The target was a DUF7352 domain-containing protein from Gammaproteobacteria.

Target sequence: MIAMKTLHKFEVPLGSEGVDIELPQENTVRKVEYVVSVHTIFMWIEVEANAVLCDDKSKHHFRAYKTGDGIPEEAIHVGSAVDQYLPDAYHVYRTGPVN

Starting minibinder sequence: GSEEEEERELEEAIRRLFEKLLKYLDKGKKIDDEVRQLIYTLFDEAKNFSGLSEIAKKTLKKLREKGYDFDIEQ

In silico complex, binder last:
């Protein structure tokens, strides 16, 4: 039996409000990319396809930080994106789950 | 061979996901962004397997009956 995994794409706004995403408990951020033309961070999260339809999903908060920003002690780094044309970098952290 | 068995196993895994999605819809559960992305993935995969056309059709009909408007080519 082949278990199917899938990659889902999400946006992380650049502002301090971040984004809340409901995700299966088993999830892995695989890539974070900043796209200049739309001024948005994209994040790809790998999940088990069956888990998407389960009742046990949890809410996670994701926020992008720049150099010099204060980052909560409990936040966990999930990926960084560098603007290859400017010296800007965005570092995405998660907190949660929040129920 | 082995490649053919892997294809049949993938087809069956996708069929089970369609079946689970039908039950999910029957329970009136929310289609959040993750479920929406899974739905597009399933219909895209179904194009690769003629044996999935009937359950894909049934699933699309259910989505439309529930008031969801997915841009899916048959």
């Amino acid at each position: 039996m082949i278990a199917m995994k899938t990659l889902h794409k999400f946006e992380v706004p650049l502002g301090s409000e971040g984004v809340d995403i409901e995700l299966p408990q088993e999830n892995t951020v695989r890539k974070v990319e900043y796209v200049v033309s739309v001024h948005t961070i994209f994040m790809w999260i790998e999940v088990e396809a069956n888990a998407v339809l389960c009742d046990d999903k949890s809410k996670h908060h994701f926020r992008a930080y720049k150099t010099g920003d204060g980052i909560p002690e409990e936040a966990i780094h999930v990926g960084s994106a560098v603007d290859q044309y400017l010296p800007d970098a965005y570092h995405v952290y998660r907190t949660g789950p929040v129920n | 061979g082995s490649e053919e068995e892997e294809e049949r196993e993938l087809e069956e895994a996708i069929r089970r996901l369609f079946e689970k999605l039908l039950k999910y819809l029957d329970k009136g559960k929310k289609i959040d962004d993750e479920v929406r992305q899974l739905i597009y993935t399933l219909f895209d995969e179904a194009k690769n397997f003629s044996g999935l056309s009937e359950i894909a059709k049934k699933t699309l009909k259910k989505l439309r009956e529930k008031g969801y408007d997915f841009d899916i080519e048959q």

All structures and binding effects described here are model predictions, not experimental findings.

The first variant carried L38F in helix 2 of the binder, where leucine rested against target V52 and L53. Predicted engagement of the target waned. Phenylalanine kept both contacts and also reached target A49, so the rigid ring may have fitted the space less well despite touching more of it. The starting design remained the current lead.

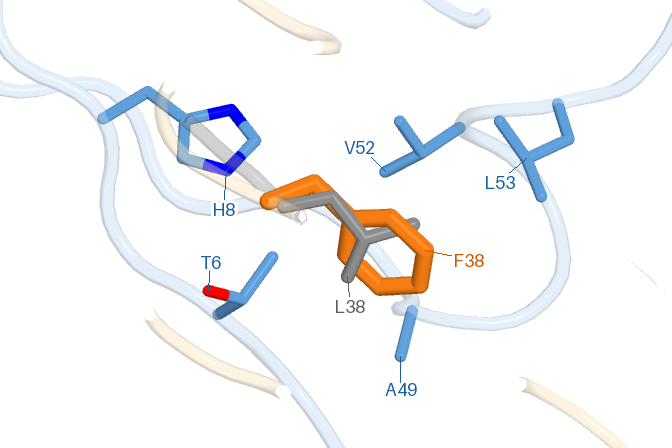
L38F is shown with target T6, H8, A49, V52 and L53, with the old side chain in gray, the new one in orange and target residues in blue. Each close-up shows one of several predicted models, with close polar atoms joined by dashes; the text goes by what most predictions agree on, which may be fewer bonds.

Y24R replaced a helix 1 tyrosine that lay against target L53. In the model, this variant bound about as well as the current lead, and it was not kept. Arginine retained the contact, hydrogen-bonded to the L53 backbone and formed a salt bridge with target D55. Polar groups must shed water to pair up, which may have offset the benefit.

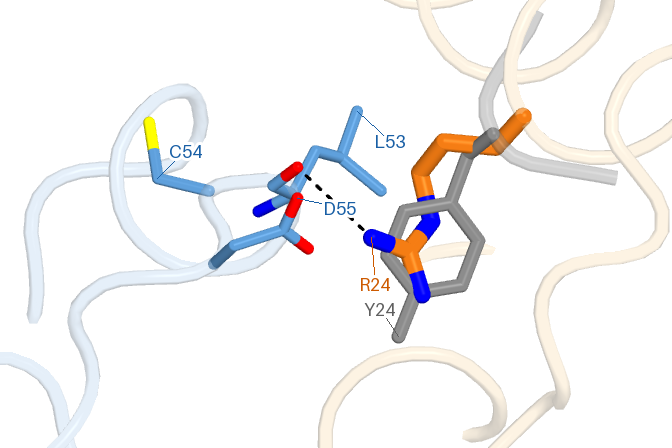
Y24R is shown with target L53, C54 and D55.

The next variant combined V35Q and E45I in helix 2. Binder V35 touched target L53, while E45 had no lasting contact. The pair gave a weaker predicted binder than the current lead. Glutamine left L53 to lie against target V52 and hydrogen-bond to its backbone, and I45 stayed clear of the target. The longer polar side chain at 35 may have been a poor fit, although the two mutations were not tested separately.

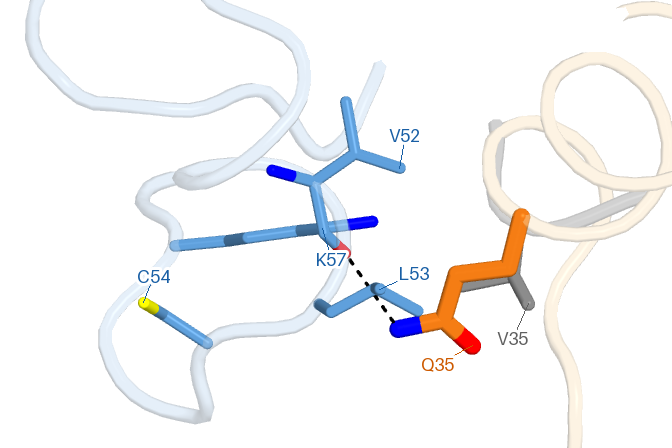
V35Q is shown with target V52, L53, C54 and K57.

Y24R was then paired with D33E. Binder Y24 still lay against target L53, and D33, in helix 2, grazed target K9 and F10. The prediction pointed to a gain in affinity, and the variant became the current lead. R24 again bonded to the L53 backbone and to target D55, while E33 only brushed F10. Since Y24R alone had been neutral, the gain presumably came from D33E or from the combination, but the faint contact of E33 did not explain it.

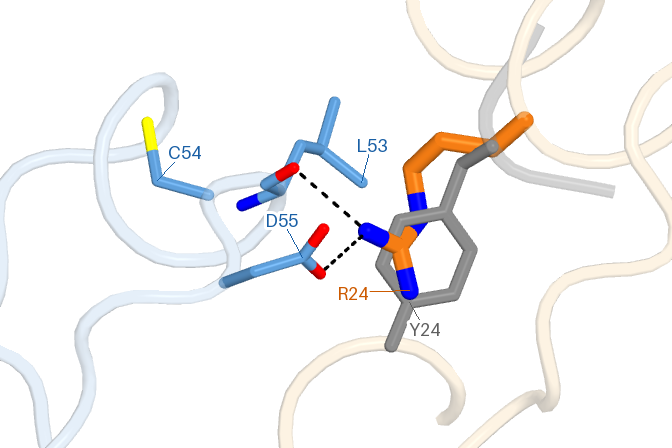
Y24R is shown with target L53, C54 and D55.

E34I altered a helix 2 glutamate that hydrogen-bonded to target H8 and lay against H8, F10 and K57. The modelled hold on the target became tighter, and the mutation was carried forward. Isoleucine gave up the hydrogen bond but kept those neighbors and added target V47 and V52. This largely nonpolar pocket probably suited a branched hydrocarbon better than a carboxylate, which is costly to bury.

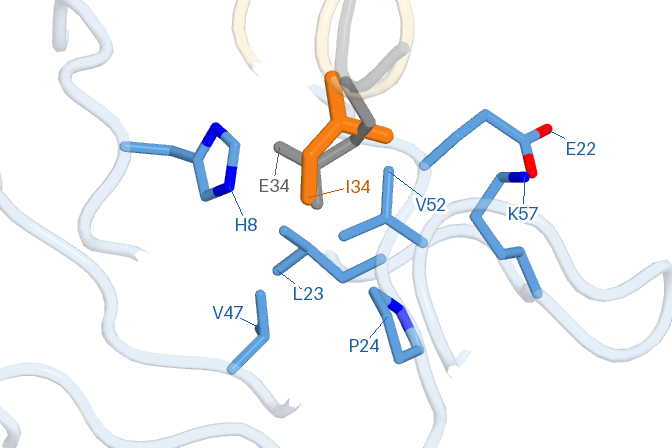
E34I is shown with target H8, E22, L23, P24, V47, V52 and K57.

R24A and V35W were introduced together. Binder R24 bonded to the target's L53 backbone and D55, and V35 sat against target V52 and L53. The combination appeared highly detrimental to predicted binding. Alanine lost all steady contact, whereas tryptophan kept both neighbors and hydrogen-bonded to the V52 backbone. Binder L21 also lost touch with L53. Removing the arginine, forcing in a bulky ring, or both could have been responsible.

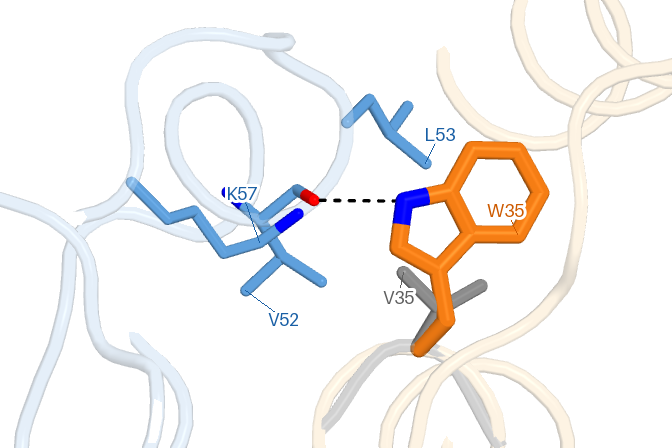
V35W is shown with target V52, L53 and K57.

The following variant carried K20D and E33Y. Binder K20, in helix 1, hydrogen-bonded to the backbone of target N50 and lay along L53, while E33 now rested on target F10. Computed engagement weakened. Tyrosine kept F10 and added a hydrogen bond to the target's K9 backbone, but aspartate lost the N50 bond and scarcely reached L53. Shortening residue 20 was a plausible cause, though an effect of the tyrosine could not be excluded.

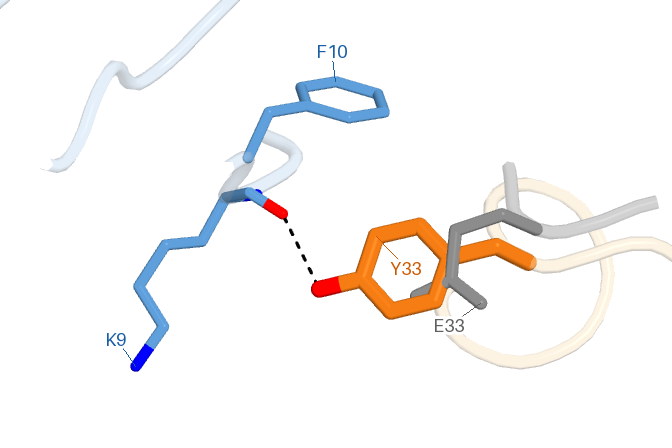
E33Y is shown with target K9 and F10.

E9K and L17Q both changed helix 1, where E9 grazed target M1 and L17 nestled against target A49 and N50. With these mutations in place, the binder was expected to bind much worse. Lysine merely brushed target I2, while glutamine stayed against A49 and hydrogen-bonded to N50. Because binder position 9 was so lightly engaged, the likelier cause was the polar amide at 17, whose new bond may not have repaid the loss of a hydrophobic side chain.

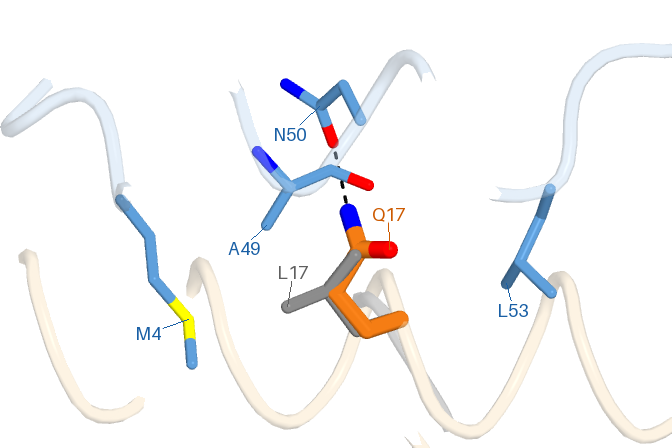
L17Q is shown with target M4, A49, N50 and L53.

I14V was combined with V35T. Binder I14, in helix 1, only skimmed target M4, and V35 touched target V52 and L53. This variant was a stronger predicted binder and became the current lead. V14 settled against M4, as did binder L10, and T35 traded its nonpolar contacts for a hydrogen bond to the V52 backbone. Threonine is close to valine in shape, so it may have supplied that bond without the bulk of glutamine or tryptophan. Neither mutation was tested alone, and the credit could not be divided.

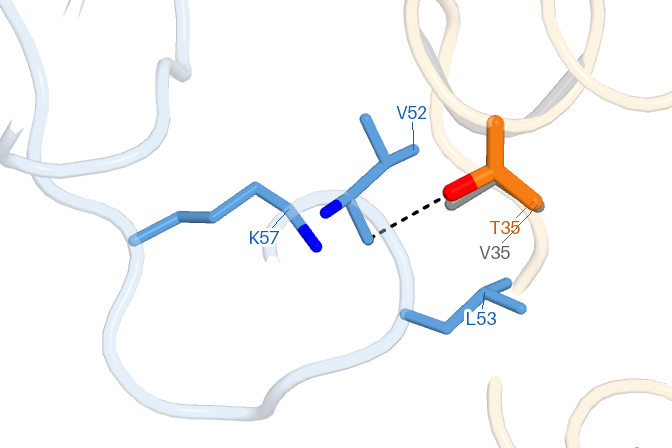
V35T is shown with target V52, L53 and K57.

Next came E6L with I34A. Binder E6, in helix 1, lightly touched target I2, while I34 filled the pocket lined by target H8, F10, V47, V52 and K57. The model indicated a large loss of affinity. L6 remained as peripheral as the glutamate, but A34 only grazed target H8, E22 and V52, and binder Q37 lost a hydrogen bond to H8. Emptying the pocket was the most likely explanation.

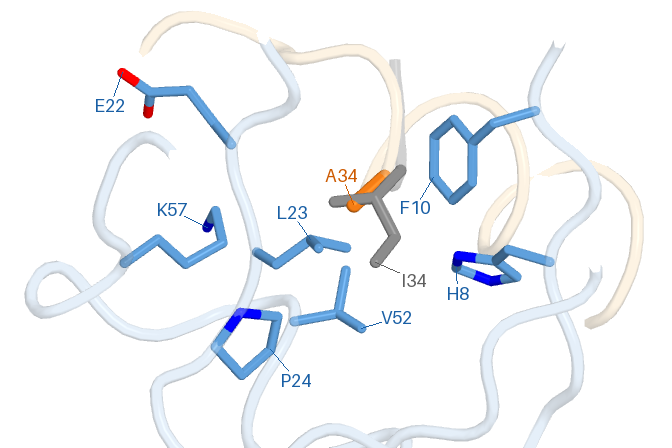
I34A is shown with target H8, F10, E22, L23, P24, V52 and K57.

K20R exchanged a lysine that now hydrogen-bonded to both the backbone and side chain of target N50 and lay along L53. The predicted hold was neither tighter nor looser, and the lysine was retained. Arginine stayed against L53 and bonded to its backbone instead of to N50. Unlike aspartate, either long, positive side chain could apparently cover the leucine and still reach a hydrogen-bond acceptor.

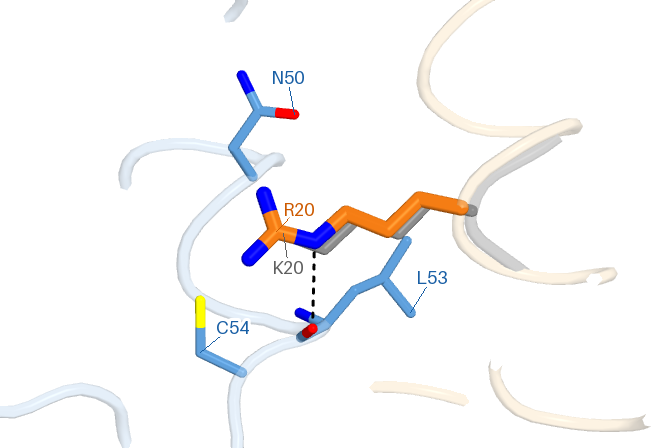
K20R is shown with target N50, L53 and C54.

E9R was tried with I55V. Binder E9 by now rested against target I2, and I55, in helix 3, had no steady contact with the target. The pair appeared inconsequential for predicted binding and was not adopted. R9 kept the I2 contact, and V55 remained outside the interface. Tolerance of a charge reversal suggested that the charge at position 9 mattered little.

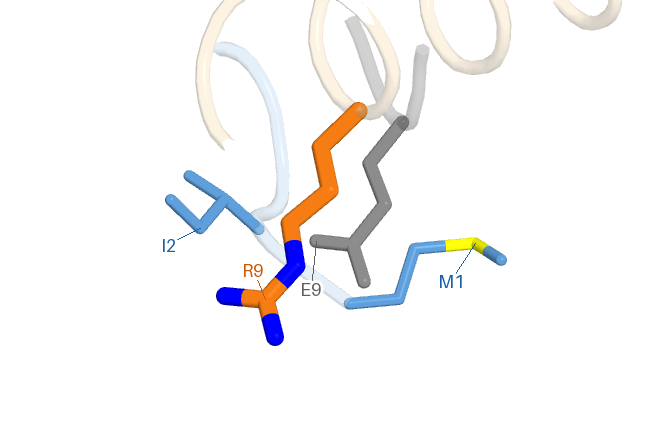
E9R is shown with target M1 and I2.

E9N replaced the same glutamate beside target I2 with a shorter, neutral residue. Modelled engagement persisted essentially unchanged, as did the current lead. Asparagine also touched I2, and binder A13 joined it there. This edge of the interface seemed to accept varied side chains, which further implicated L17Q in the earlier loss with E9K.

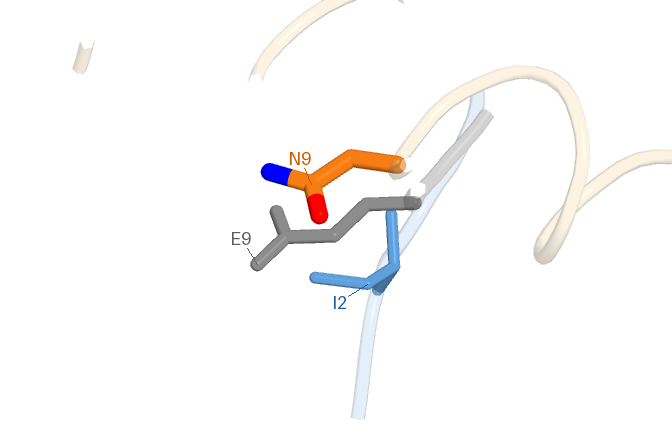
E9N is shown with target I2.

L38A truncated the binder leucine that lay against target V52 and L53. The resulting design was predicted to bind the target far worse. Alanine made only glancing contact with target H8 and V52, and binder L10 and V14 lost their contacts with target M4. A methyl group probably left too much of this hydrophobic surface uncovered.

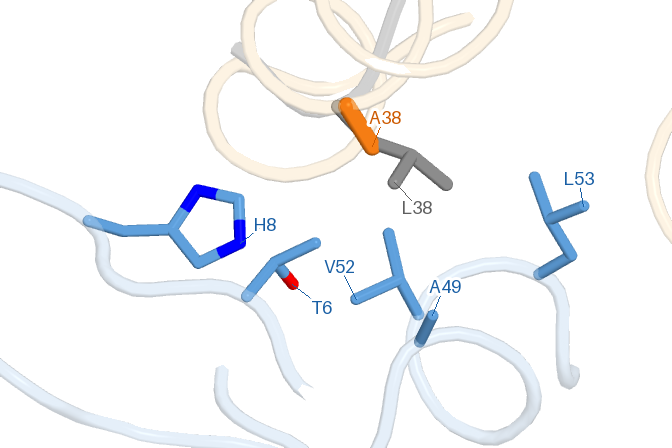
L38A is shown with target T6, H8, A49, V52 and L53.

Another variant joined R24L with I34S. Binder R24 touched target L53 and C54 and paired with D55, while I34 occupied the pocket beside target H8 and F10. It was a much weaker predicted binder than the current lead. Leucine kept only the L53 contact, and serine just skimmed target H8, E22, V52 and K57. As with I34A, binder Q37 lost its hydrogen bond to H8. An underfilled pocket again offered a likely reason, although losing the arginine's polar bonds may have contributed.

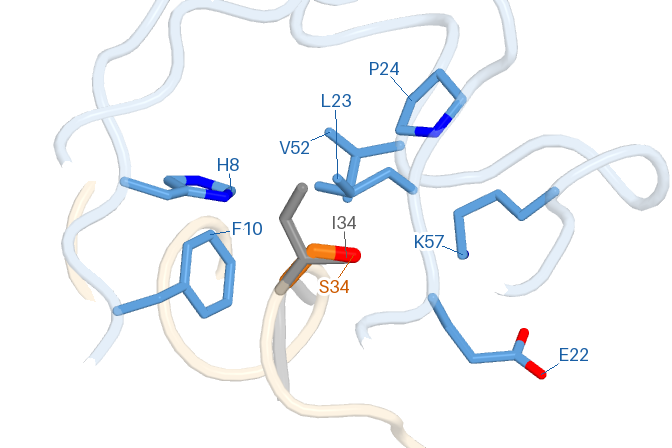
I34S is shown with target H8, F10, E22, L23, P24, V52 and K57.

L38W enlarged the binder side chain next to target V52 and L53. The prediction signalled a steep drop in affinity. Tryptophan kept both contacts, reached target T6 and hydrogen-bonded to the backbone of target A49, but binder E9, L10 and V14 lost their contacts with target I2 and M4. The ring may have displaced helix 1. With phenylalanine and alanine also faring worse, the site seemed to call for a side chain of about leucine's size.

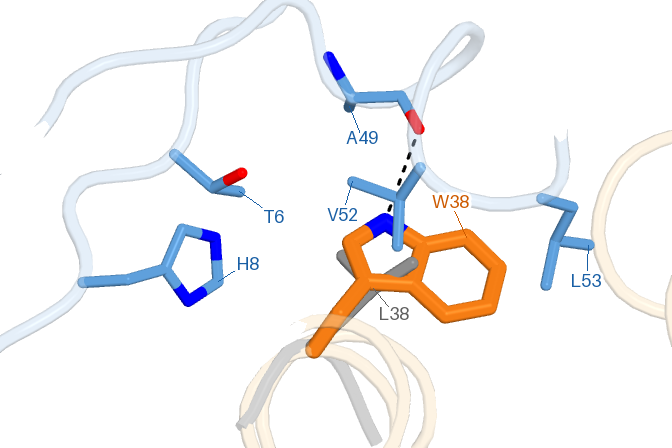
L38W is shown with target T6, H8, A49, V52 and L53.

R16E was paired with F70L. Binder R16, in helix 1, leaned on target M1, and F70 lay in a loop with no lasting target contact. The computed hold on the target stayed about the same, and neither mutation was kept. Glutamate only brushed M1, and L70 remained off the interface. The contact with the target's N-terminus therefore seemed to contribute little.

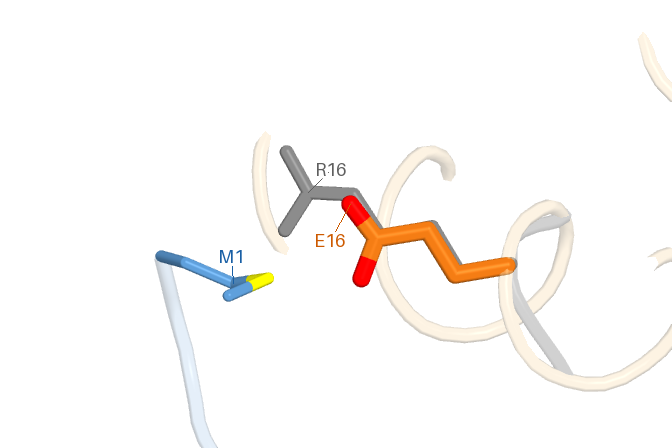
R16E is shown with target M1.

R16G removed the side chain that touched target M1 altogether. This appeared to make little difference to predicted binding, and the current lead was retained. Glycine made no steady contact, and binder K20 lost its bond to the side chain of target N50. The result supported the inference that R16 was dispensable at the interface, although glycine generally destabilizes helices.

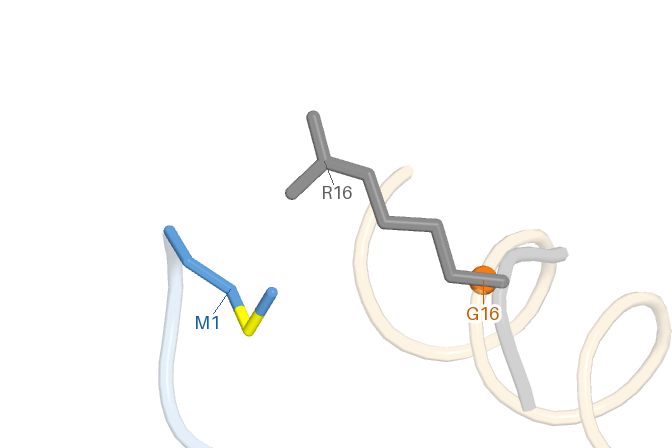
R16G is shown with target M1.

T35Y replaced the binder threonine that hydrogen-bonded to the backbone of target V52. Predicted engagement fell sharply, and the mutation was not kept. Tyrosine lost that bond and lay against target L53 instead. At the same time, binder L21 lost L53, K20 lost its bond to the target's N50 backbone, and R24 lost target C54. Much the same had happened to L21 and K20 in the V35W variant, suggesting that a large ring at 35 crowded helix 1 away from its partners.

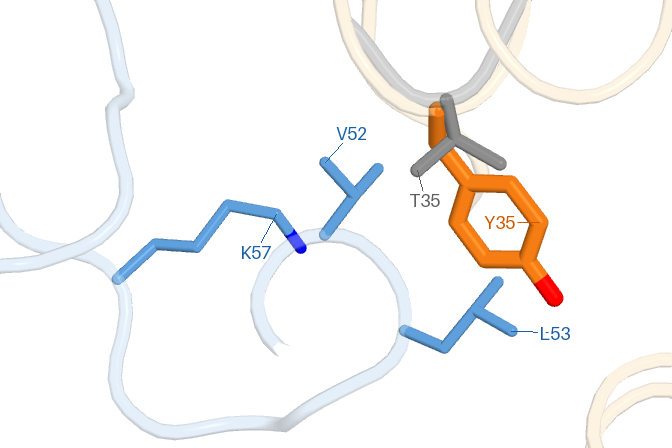
T35Y is shown with target V52, L53 and K57.

The best design overall carried I14V, Y24R, D33E, E34I and V35T. It was predicted to bind far better than the starting design, and its interface was modelled with confidence.

Final sequence: GSEEEEERELEEAVRRLFEKLLKRLDKGKKIDEITRQLIYTLFDEAKNFSGLSEIAKKTLKKLREKGYDFDIEQ

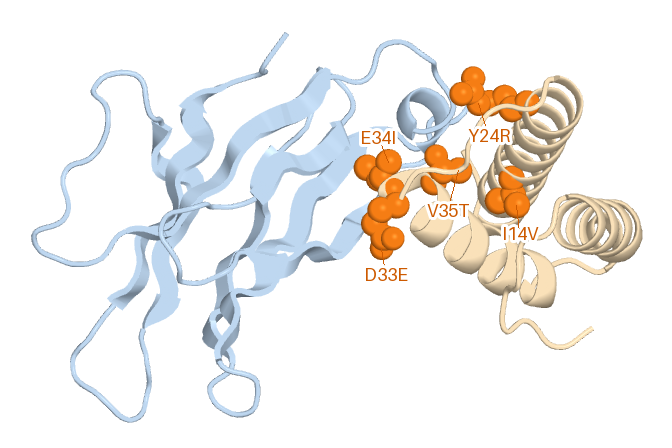
The final complex is shown with the target in pale blue, the binder in pale orange and the side chains that differ from the start as orange spheres.

The predictions favored a binder with closely fitted hydrophobic side chains in helix 2. Position 34 did best with isoleucine filling the pocket formed by target H8, F10, V47, V52 and K57, and position 38 with leucine against target V52 and L53. Position 35 favored a compact residue, with threonine bonding to the V52 backbone in the best design. On helix 1, the evidence came largely from paired mutations. It pointed to a nonpolar residue at 17 against target A49 and N50, and to long side chains over target L53: lysine or arginine at 20, and arginine at 24, where it reached target D55 but gave no gain alone. V14 against target M4 and E33 near target F10 belonged to improved variants without being isolated, while binder positions 9 and 16 tolerated varied chemistry.

The predictions disfavored small residues at 34 and 38, aromatic rings at 35 and 38, and probably glutamine at 17 or 35 and aspartate at 20. Added contacts or hydrogen bonds did not rescue variants whose side chains seemed to fit poorly.